# Nanobody mutations at the surface of a DUF5666 protein

A glutamate with an exposed backbone marked one edge of the site on the target, a DUF5666 domain-containing protein from Pseudonocardiaceae. The starting nanobody paired with that backbone through CDR2, while CDR3 and several framework residues covered neighboring strands and loops. All structures and binding changes described here were computed, and none was observed experimentally.

Target sequence: MRKLLLLVPVVLLLSGCASEWNGEVRFKVRTIGEISSGPVVALDVDGDKPSGTLEQLTSGVTKPDQLPAGVKVGDVVVCSVRQHDANGFDGGNTETAIGPCKRA

Starting nanobody: QWQLVESGGGLVQAGGSLRLSCTASGFPVSEYTTGWYRQTAGNEREWVAFIFGNGITRYADSVKGRFTISRDNAKNTVYLQMNSLKPEDTAVYYCATAVMRGGGYRIYWGQGTPVTVSS

Structure prediction before any mutation:
């Protein structure tokens, strides 16, 4: 147990491996829309695309509560982004969370 | 289980038209944001058009006025009508649905349907 436990913590401590990516990304607000659960904001990466992501990040979606007040279509924001591998049982592999965001 | 299947791609002359279809299974397209991306070899996928759950549509500037996205909820299908096609529209077209979960989202992708526009 003790020696095997040390191997298990090493595996768990590699949380920054291929299973997760974090970064700050610059986005331009493309569209403010709505789905049945409420409003959503579509974003496009502004400028250089991040490297080393689990899934290519060229655009994304977030909720308005992740954006500064008064943000409009065309505005540029800088957002915290997290990607992690999710259970692929339903066909999706990477979960992406965008926000919180600040004005550029 | 959750699948998106594209169809309607092919070879067309510049100035021609194509209609792409994306049929979803395992979830209702009316509940999510579904749209189209396209990709040429060696390049990033670029956004083309989306239709939101409430029916609002948005288009990339490069296709605005030429492409129309629509949805048939009874068939669980999203369409992309592509008119006045240009050689620059040549790409593999992917249907995609963004699904909000927890504090984030996942993107479900189709396998893609190739479109070639010849001059």
């Amino acid at each position: 147990m003790r020696k095997l436990l040390l191997l298990v913590p090493v595996v768990l401590l590699l949380s920054g491996c291929a299973s997760e990516w974090n970064g700050e990304v610059r986005f331009k607000v493309r569209t403010i829309g709505e789905i049945s659960s409420g409003p959503v904001v579509a974003l496009d990466v502004d400028g250089d695309k991040p490297s080393g992501t689990l899934e290519q990040l060229t655009s994304g979606v977030t909720k308005p509560d992740q954006l500064p007040a008064g943000v409009k279509v065309g505005d540029v924001v800088v957002c915290s982004v997290r990607q992690h591998d999710a259970n692929g049982f339903d066909g999706g592999n990477t979960e992406t969370a965008i926000g919180p965001c600040k004005r550029a | 289980q959750w699948q998106l299947v594209e169809s309607g791609g092919g070879l067309v002359q510049a100035g021609g038209s194509l209609r792409l279809s994306c049929t979803a299974s395992g979830f209702p397209v009316s509940e999510y944001t579904t749209g189209w991306y396209r990709q040429t070899a060696g390049n990033e996928r670029e956004w083309v058009a989306f239709i939101f759950g409430n029916g609002i549509t948005r288009y990339a500037d490069s296709v605005k006025g030429r492409f129309t996205i629509s949805r048939d909820n009874a068939k669980n299908t999203v369409y992309l009508q592509m008119n006045s096609l240009k050689p620059e529209d040549t790409a593999v077209y992917y249907c995609a649905t963004a699904v909000m979960r927890g504090g984030g989202y996942r993107i479900y992708w189709g396998q893609g349907t190739p479109v070639t526009v010849s001059s």

Residues are numbered sequentially along each chain, not by an antibody scheme. All mutations were in the binder, and each trial was compared with the working design, the best variant up to that point.

## 1. N54R+R101Y

In CDR2, N54 lay against target E34 and shared a backbone hydrogen bond with it, while R101 in CDR3 formed a salt bridge with target D90. N54R+R101Y left predicted affinity about the same and was not kept. R54 had no stable partner and Y101 only grazed target E95, suggesting that the original contacts contributed little.

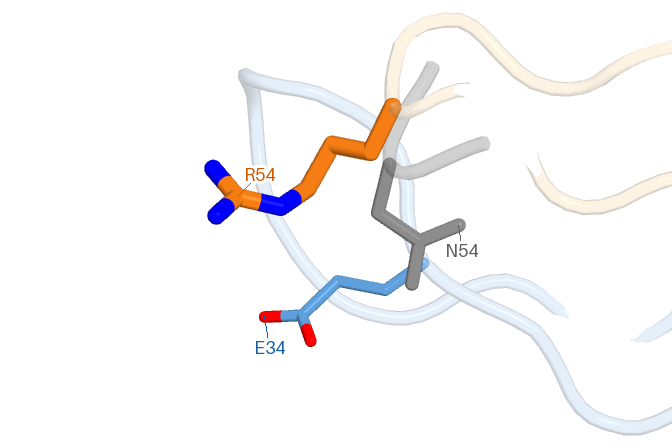
N54R beside target E34, with the old side chain in gray, the new one in orange and target residues in blue. Each close-up shows one of several predicted models, with close polar atoms joined by dashes; the description keeps to bonds found in a majority of the models.

## 2. G103N

G103N added a polar side chain to a CDR3 glycine that lightly touched target A97. Predicted binding was essentially unchanged, so the starting design stayed. N103 rested against target Q66 and hydrogen-bonded to it, but such a bond may only repay the cost of displacing water.

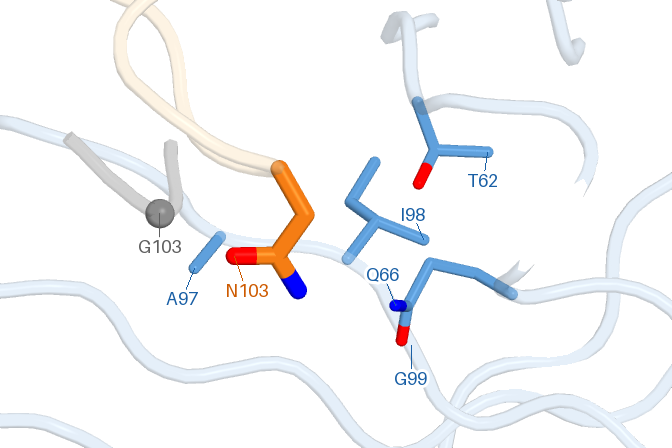
G103N with target T62, Q66, A97, I98 and G99.

## 3. G104I+I107R

G104I+I107R altered two marginal CDR3 contacts: G104 with target E95, T96 and A97, and I107 with target E55. Predicted affinity decreased, and the pair was dropped. The variant could not be placed reliably on the target, so contacts offered no explanation and neither mutation could be singled out.

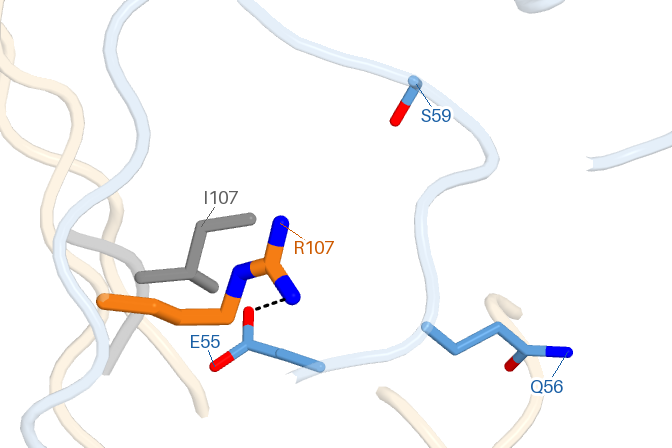
I107R with target E55, Q56 and S59.

## 4. T33L

T33L replaced a CDR1 threonine that brushed target I35 and V40. The result was a large predicted gain, and this variant became the working design. L33 made only light contact with target I35 and V61, but binder E31 acquired backbone hydrogen bonds with target S36. Leucine probably suited this nonpolar patch better than the smaller, more polar threonine, and may have settled CDR1 against the adjacent target loop.

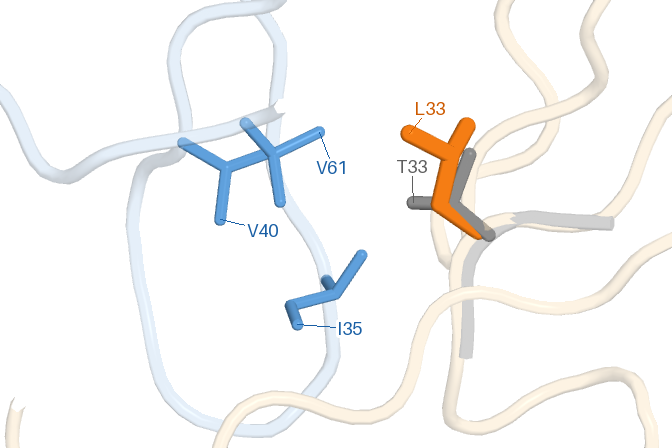
T33L with target I35, V40 and V61.

## 5. G103N

G103N was tried with L33 in place, where G103 still only skimmed target A97. Predicted affinity held level, and the mutation was not retained. N103 lay loosely near target K63, D65, Q66, A97 and I98, apparently without a firm enough interaction to matter.

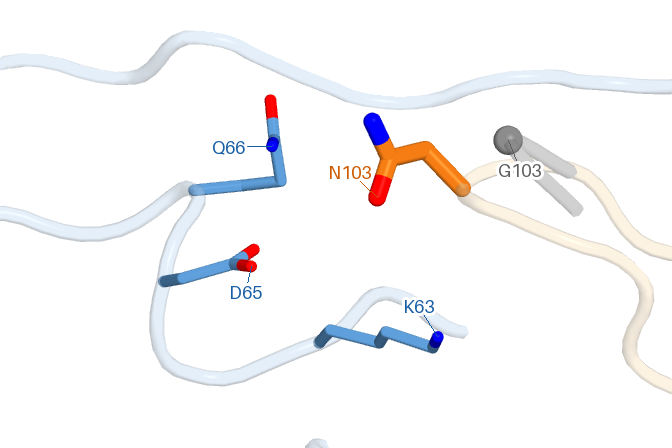
G103N with target K63, D65 and Q66.

## 6. Y32L+M100I

Y32L+M100I changed a CDR1 tyrosine that grazed target I35 and a CDR3 methionine that stretched across target I35, V40, V61 and K63. The pair was predicted to diminish binding and was discarded. L32 kept its faint contact, while I100 met the nonpolar residues but no longer reached target K63. A shorter, branched side chain may fit this surface less well than flexible methionine, although Y32L could also have contributed.

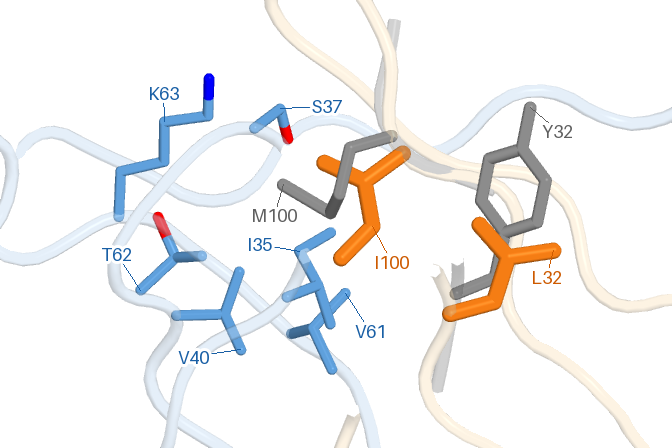
M100I and Y32L with target I35, S37, V40, V61, T62 and K63.

## 7. M100I+Y105I

M100I+Y105I combined the same methionine replacement with a change to Y105, which lay against target G60, V61, T96 and I98 and paired with the backbone of T96. A large predicted loss followed, and the working design stood. No dependable bound arrangement emerged. Removing the broad aromatic ring plausibly cost CDR3 an anchor, but Y105I was never tested alone.

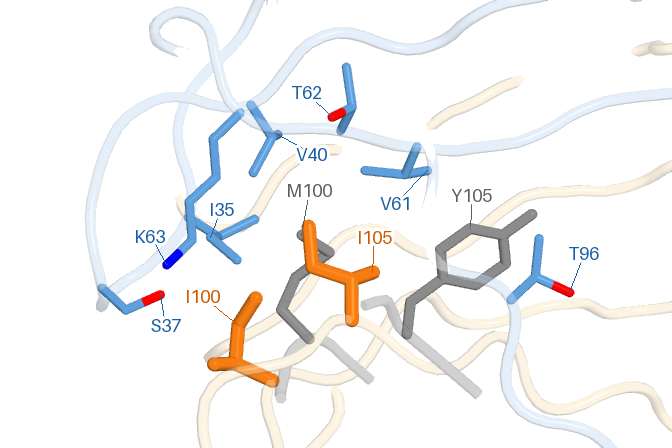
Y105I and M100I with target residues including I35, V40, V61, K63 and T96.

## 8. L33D+N54S

Before L33D+N54S, L33 lightly contacted target I35 and V61, and N54 only just reached target E34. Predicted affinity decreased sharply, and neither mutation was kept. The variant's position on the target was uncertain. Burying a carboxylate beside nonpolar side chains is costly, which makes L33D the likelier cause without excluding N54S.

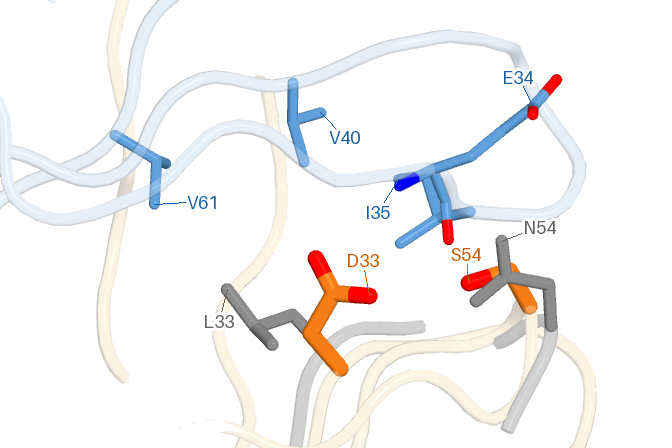
L33D and N54S laid onto the earlier design's pose, with target E34, I35, V40 and V61.

## 9. G102Y+Y108L

G102Y+Y108L involved CDR3 residues with little hold on the target: G102 brushed target K63, and Y108 had no persistent contact in the working design. There was no appreciable predicted change, and the pair was set aside. Neither new side chain engaged the target steadily, consistent with both positions being peripheral.

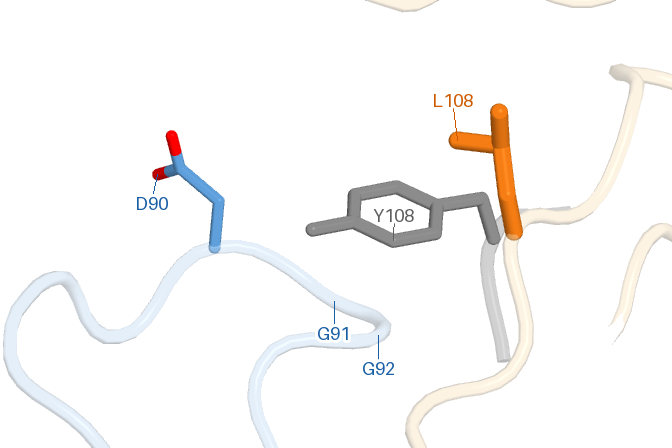
Y108L with target D90, G91 and G92.

## 10. R58D+G103N

R58D+G103N reversed the charge of a CDR2 residue that leaned on and hydrogen-bonded to target T31, and replaced the glycine near target A97. The pair was predicted to boost binding greatly and entered the working design.

D58 preserved the contacts with target T31 and added a salt bridge to target R30. Binder Y59 gained a backbone hydrogen bond to that arginine, and binder N54 closed against target E34. N103 only skirted target K63, Q66, A97 and I98. Because G103N alone had been neutral on the same background, R58D probably drove the gain, by exchanging a positive charge near target R30 for a complementary one.

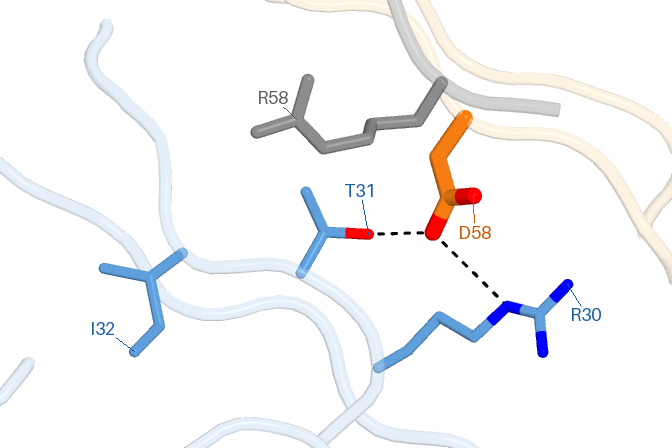
R58D with target R30, T31 and I32.

## 11. E31D+G104I

E31D+G104I shortened a CDR1 residue that sat against target S36 and made backbone hydrogen bonds with it, and enlarged a glycine that grazed target T96 and A97. Predicted affinity increased, and both mutations were carried forward.

D31 retained the contacts with target S36, while I104 rested on target E95. Binder M100 extended to target T62, and binder N103 hydrogen-bonded to the backbone of target I98. The gain came despite the loss of the D58 salt bridge and Y59 hydrogen bond to target R30, and of a backbone bond from binder G102 to target K63. Isoleucine may have stiffened CDR3 and improved its fit, but the two mutations were not separated.

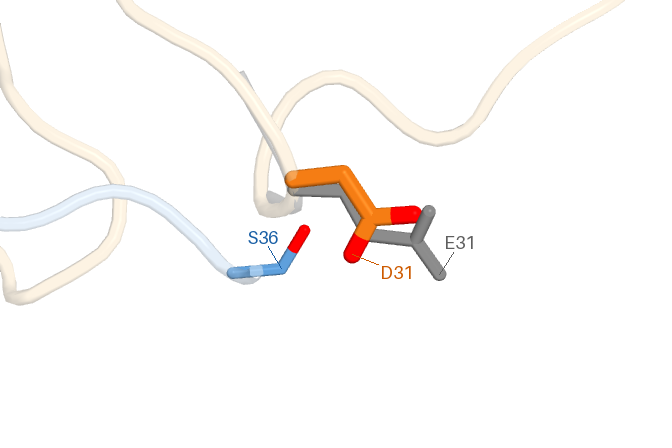
E31D with target S36.

## 12. L33W+M100V

L33W+M100V redistributed bulk over the nonpolar patch, where L33 lightly met target I35 and V61, and M100 spanned target I35, V40, V61, T62 and K63. The predicted loss was large, and the variant was rejected. W33 pressed against target A42 and V61, but V100 reached only target I35. Binder N54 also lost a hydrogen bond to the backbone of target E34. New contacts from binder N103, I104 and Y105 evidently did not compensate. Valine's short reach, crowding by tryptophan, or both may have been responsible.

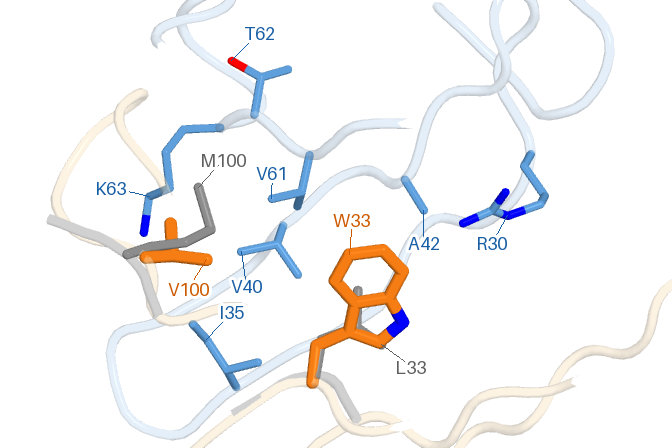
M100V and L33W with target R30, I35, V40, A42, V61, T62 and K63.

## 13. N54E

N54E placed an acid where asparagine lay against target E34 and bonded to its backbone through both main chain and side chain. Predicted affinity hardly moved, so N54 stayed. E54 contacted target G33 and E34 and kept a hydrogen bond to the latter's backbone, but lost the main-chain pairing. Binder D58 and Y59 regained their bonds to target R30, so the changes may have offset one another.

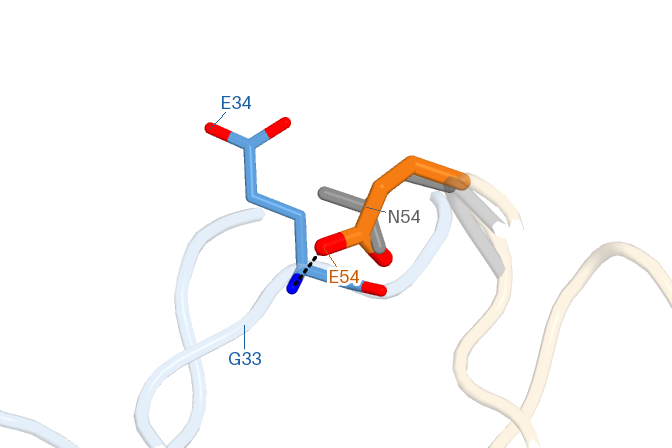
N54E with target G33 and E34.

## 14. L33G

L33G removed the side chain that lightly touched target I35 and V61. This mutation was predicted to diminish binding, and leucine was retained. G33 kept only a slight contact with target I35, and binder N54 lost a hydrogen bond to the backbone of target E34. Leucine thus seemed to matter more than its sparse contacts implied, perhaps by filling space and supporting the neighboring loops.

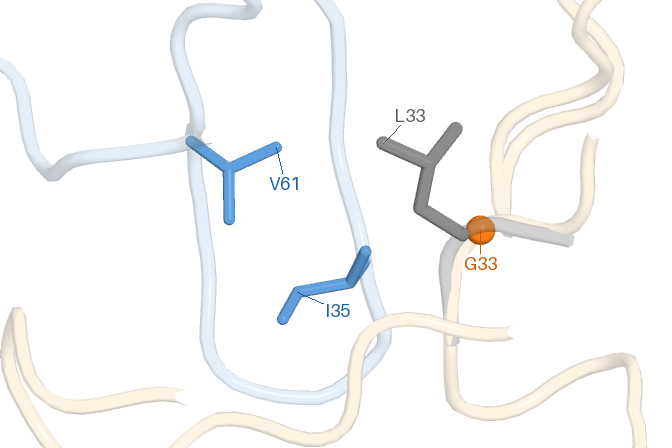
L33G with target I35 and V61.

## 15. G53K+N103F

G53K+N103F enlarged G53, which paired with the backbone of target E34, and N103, which contacted target Q66 and bonded to the backbone of target I98. Predicted binding remained similar, and the pair was not adopted. K53 kept the pairing and reached target I35 and S36, while F103 covered target K63, Q66, A97, I98 and G99. The binder's D58 salt bridge returned, but its Y37 lost a hydrogen bond to target S59 and its N54 lost main-chain pairing, possibly cancelling the added contact.

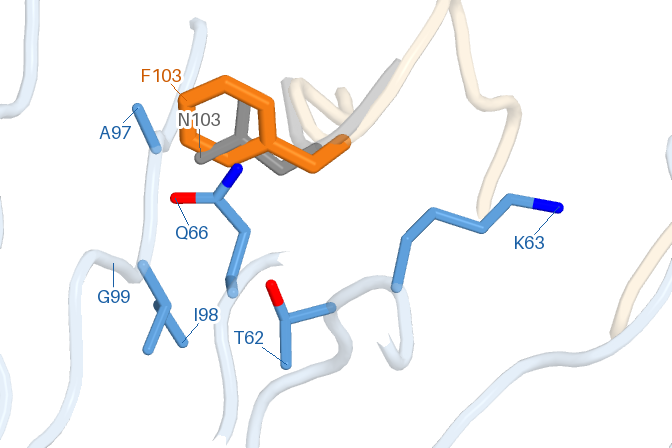
N103F with target T62, K63, Q66, A97, I98 and G99.

## 16. G53S+N54D

G53S+N54D changed both CDR2 residues that paired with the backbone of target E34. The outcome was neither a predicted gain nor a loss, leaving the working design intact. S53 maintained its pairing, met target I35 and bonded to the backbone of target S36. D54 still hydrogen-bonded to target E34, though without main-chain pairing. Among other shifts, binder D58 regained its salt bridge and binder Y37 lost its bond to target S59, suggesting an even exchange.

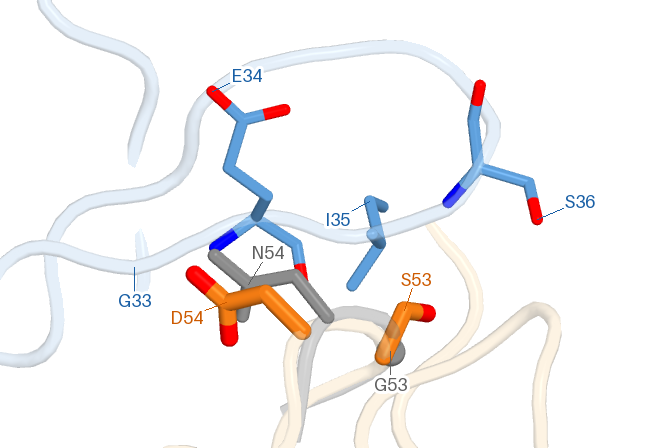
N54D and G53S with target G33, E34, I35 and S36.

## 17. N54E+I107Y

N54E+I107Y replaced the asparagine bonded to target E34 and a CDR3 isoleucine that grazed target E55. Predicted affinity was about equal, and the variant was not kept. E54 behaved as in trial 13, and Y107 only brushed target E55, S59 and G92. Binder D58 and N103 gained bonds to target R30 and I98, while binder Y37 and M100 lost contacts with target S59 and I35, apparently with no net effect.

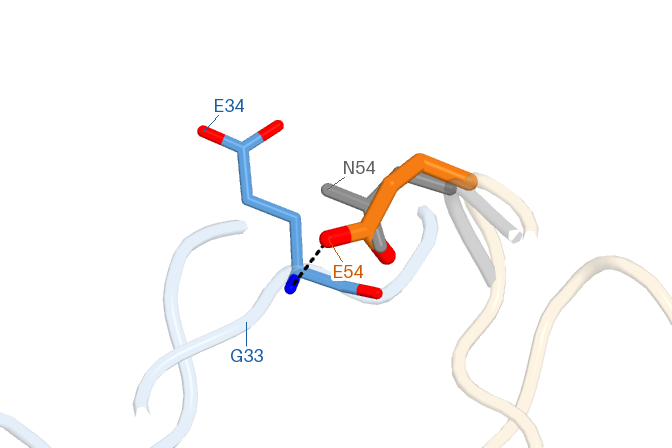
N54E with target G33 and E34.

## The final design and the target's preferences

The best design overall came from trial 11 and carried E31D+T33L+R58D+G103N+G104I. Its predicted affinity was far higher than that of the starting nanobody, and its interface was modelled with confidence.

Final nanobody: QWQLVESGGGLVQAGGSLRLSCTASGFPVSDYLTGWYRQTAGNEREWVAFIFGNGITDYADSVKGRFTISRDNAKNTVYLQMNSLKPEDTAVYYCATAVMRGNIYRIYWGQGTPVTVSS

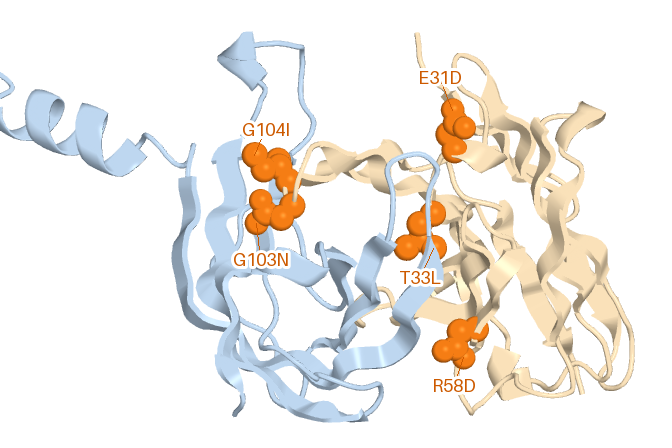
The final complex, with the target in pale blue, the binder in pale orange and side chains that differ from the start as orange spheres.

The predictions favored nonpolar coverage of target I35, V40 and V61, with a medium-sized leucine at binder position 33, a long, flexible methionine at 100 and an aromatic tyrosine at 105. Near target R30 they favored aspartate over arginine at binder position 58, although the salt bridge itself came and went without tracking predicted affinity. Binder D31 and I104 were favored as a pair.

Backbone hydrogen bonds joined binder position 31 to target S36, and positions 53 and 54 to target E34. Binder F50 and F52 and framework residues Y37, E44, R45, W47 and W109 supplied further contacts but were never varied. Binder positions 53, 54 and 103 accepted quite different side chains, and extra contacts there brought no clear predicted benefit.

The predictions disfavored glycine at binder position 33. With less certainty, because these mutations came in pairs, they also argued against aspartate or tryptophan at 33, shorter branched residues at 100, loss of the ring at 105 and arginine at 107.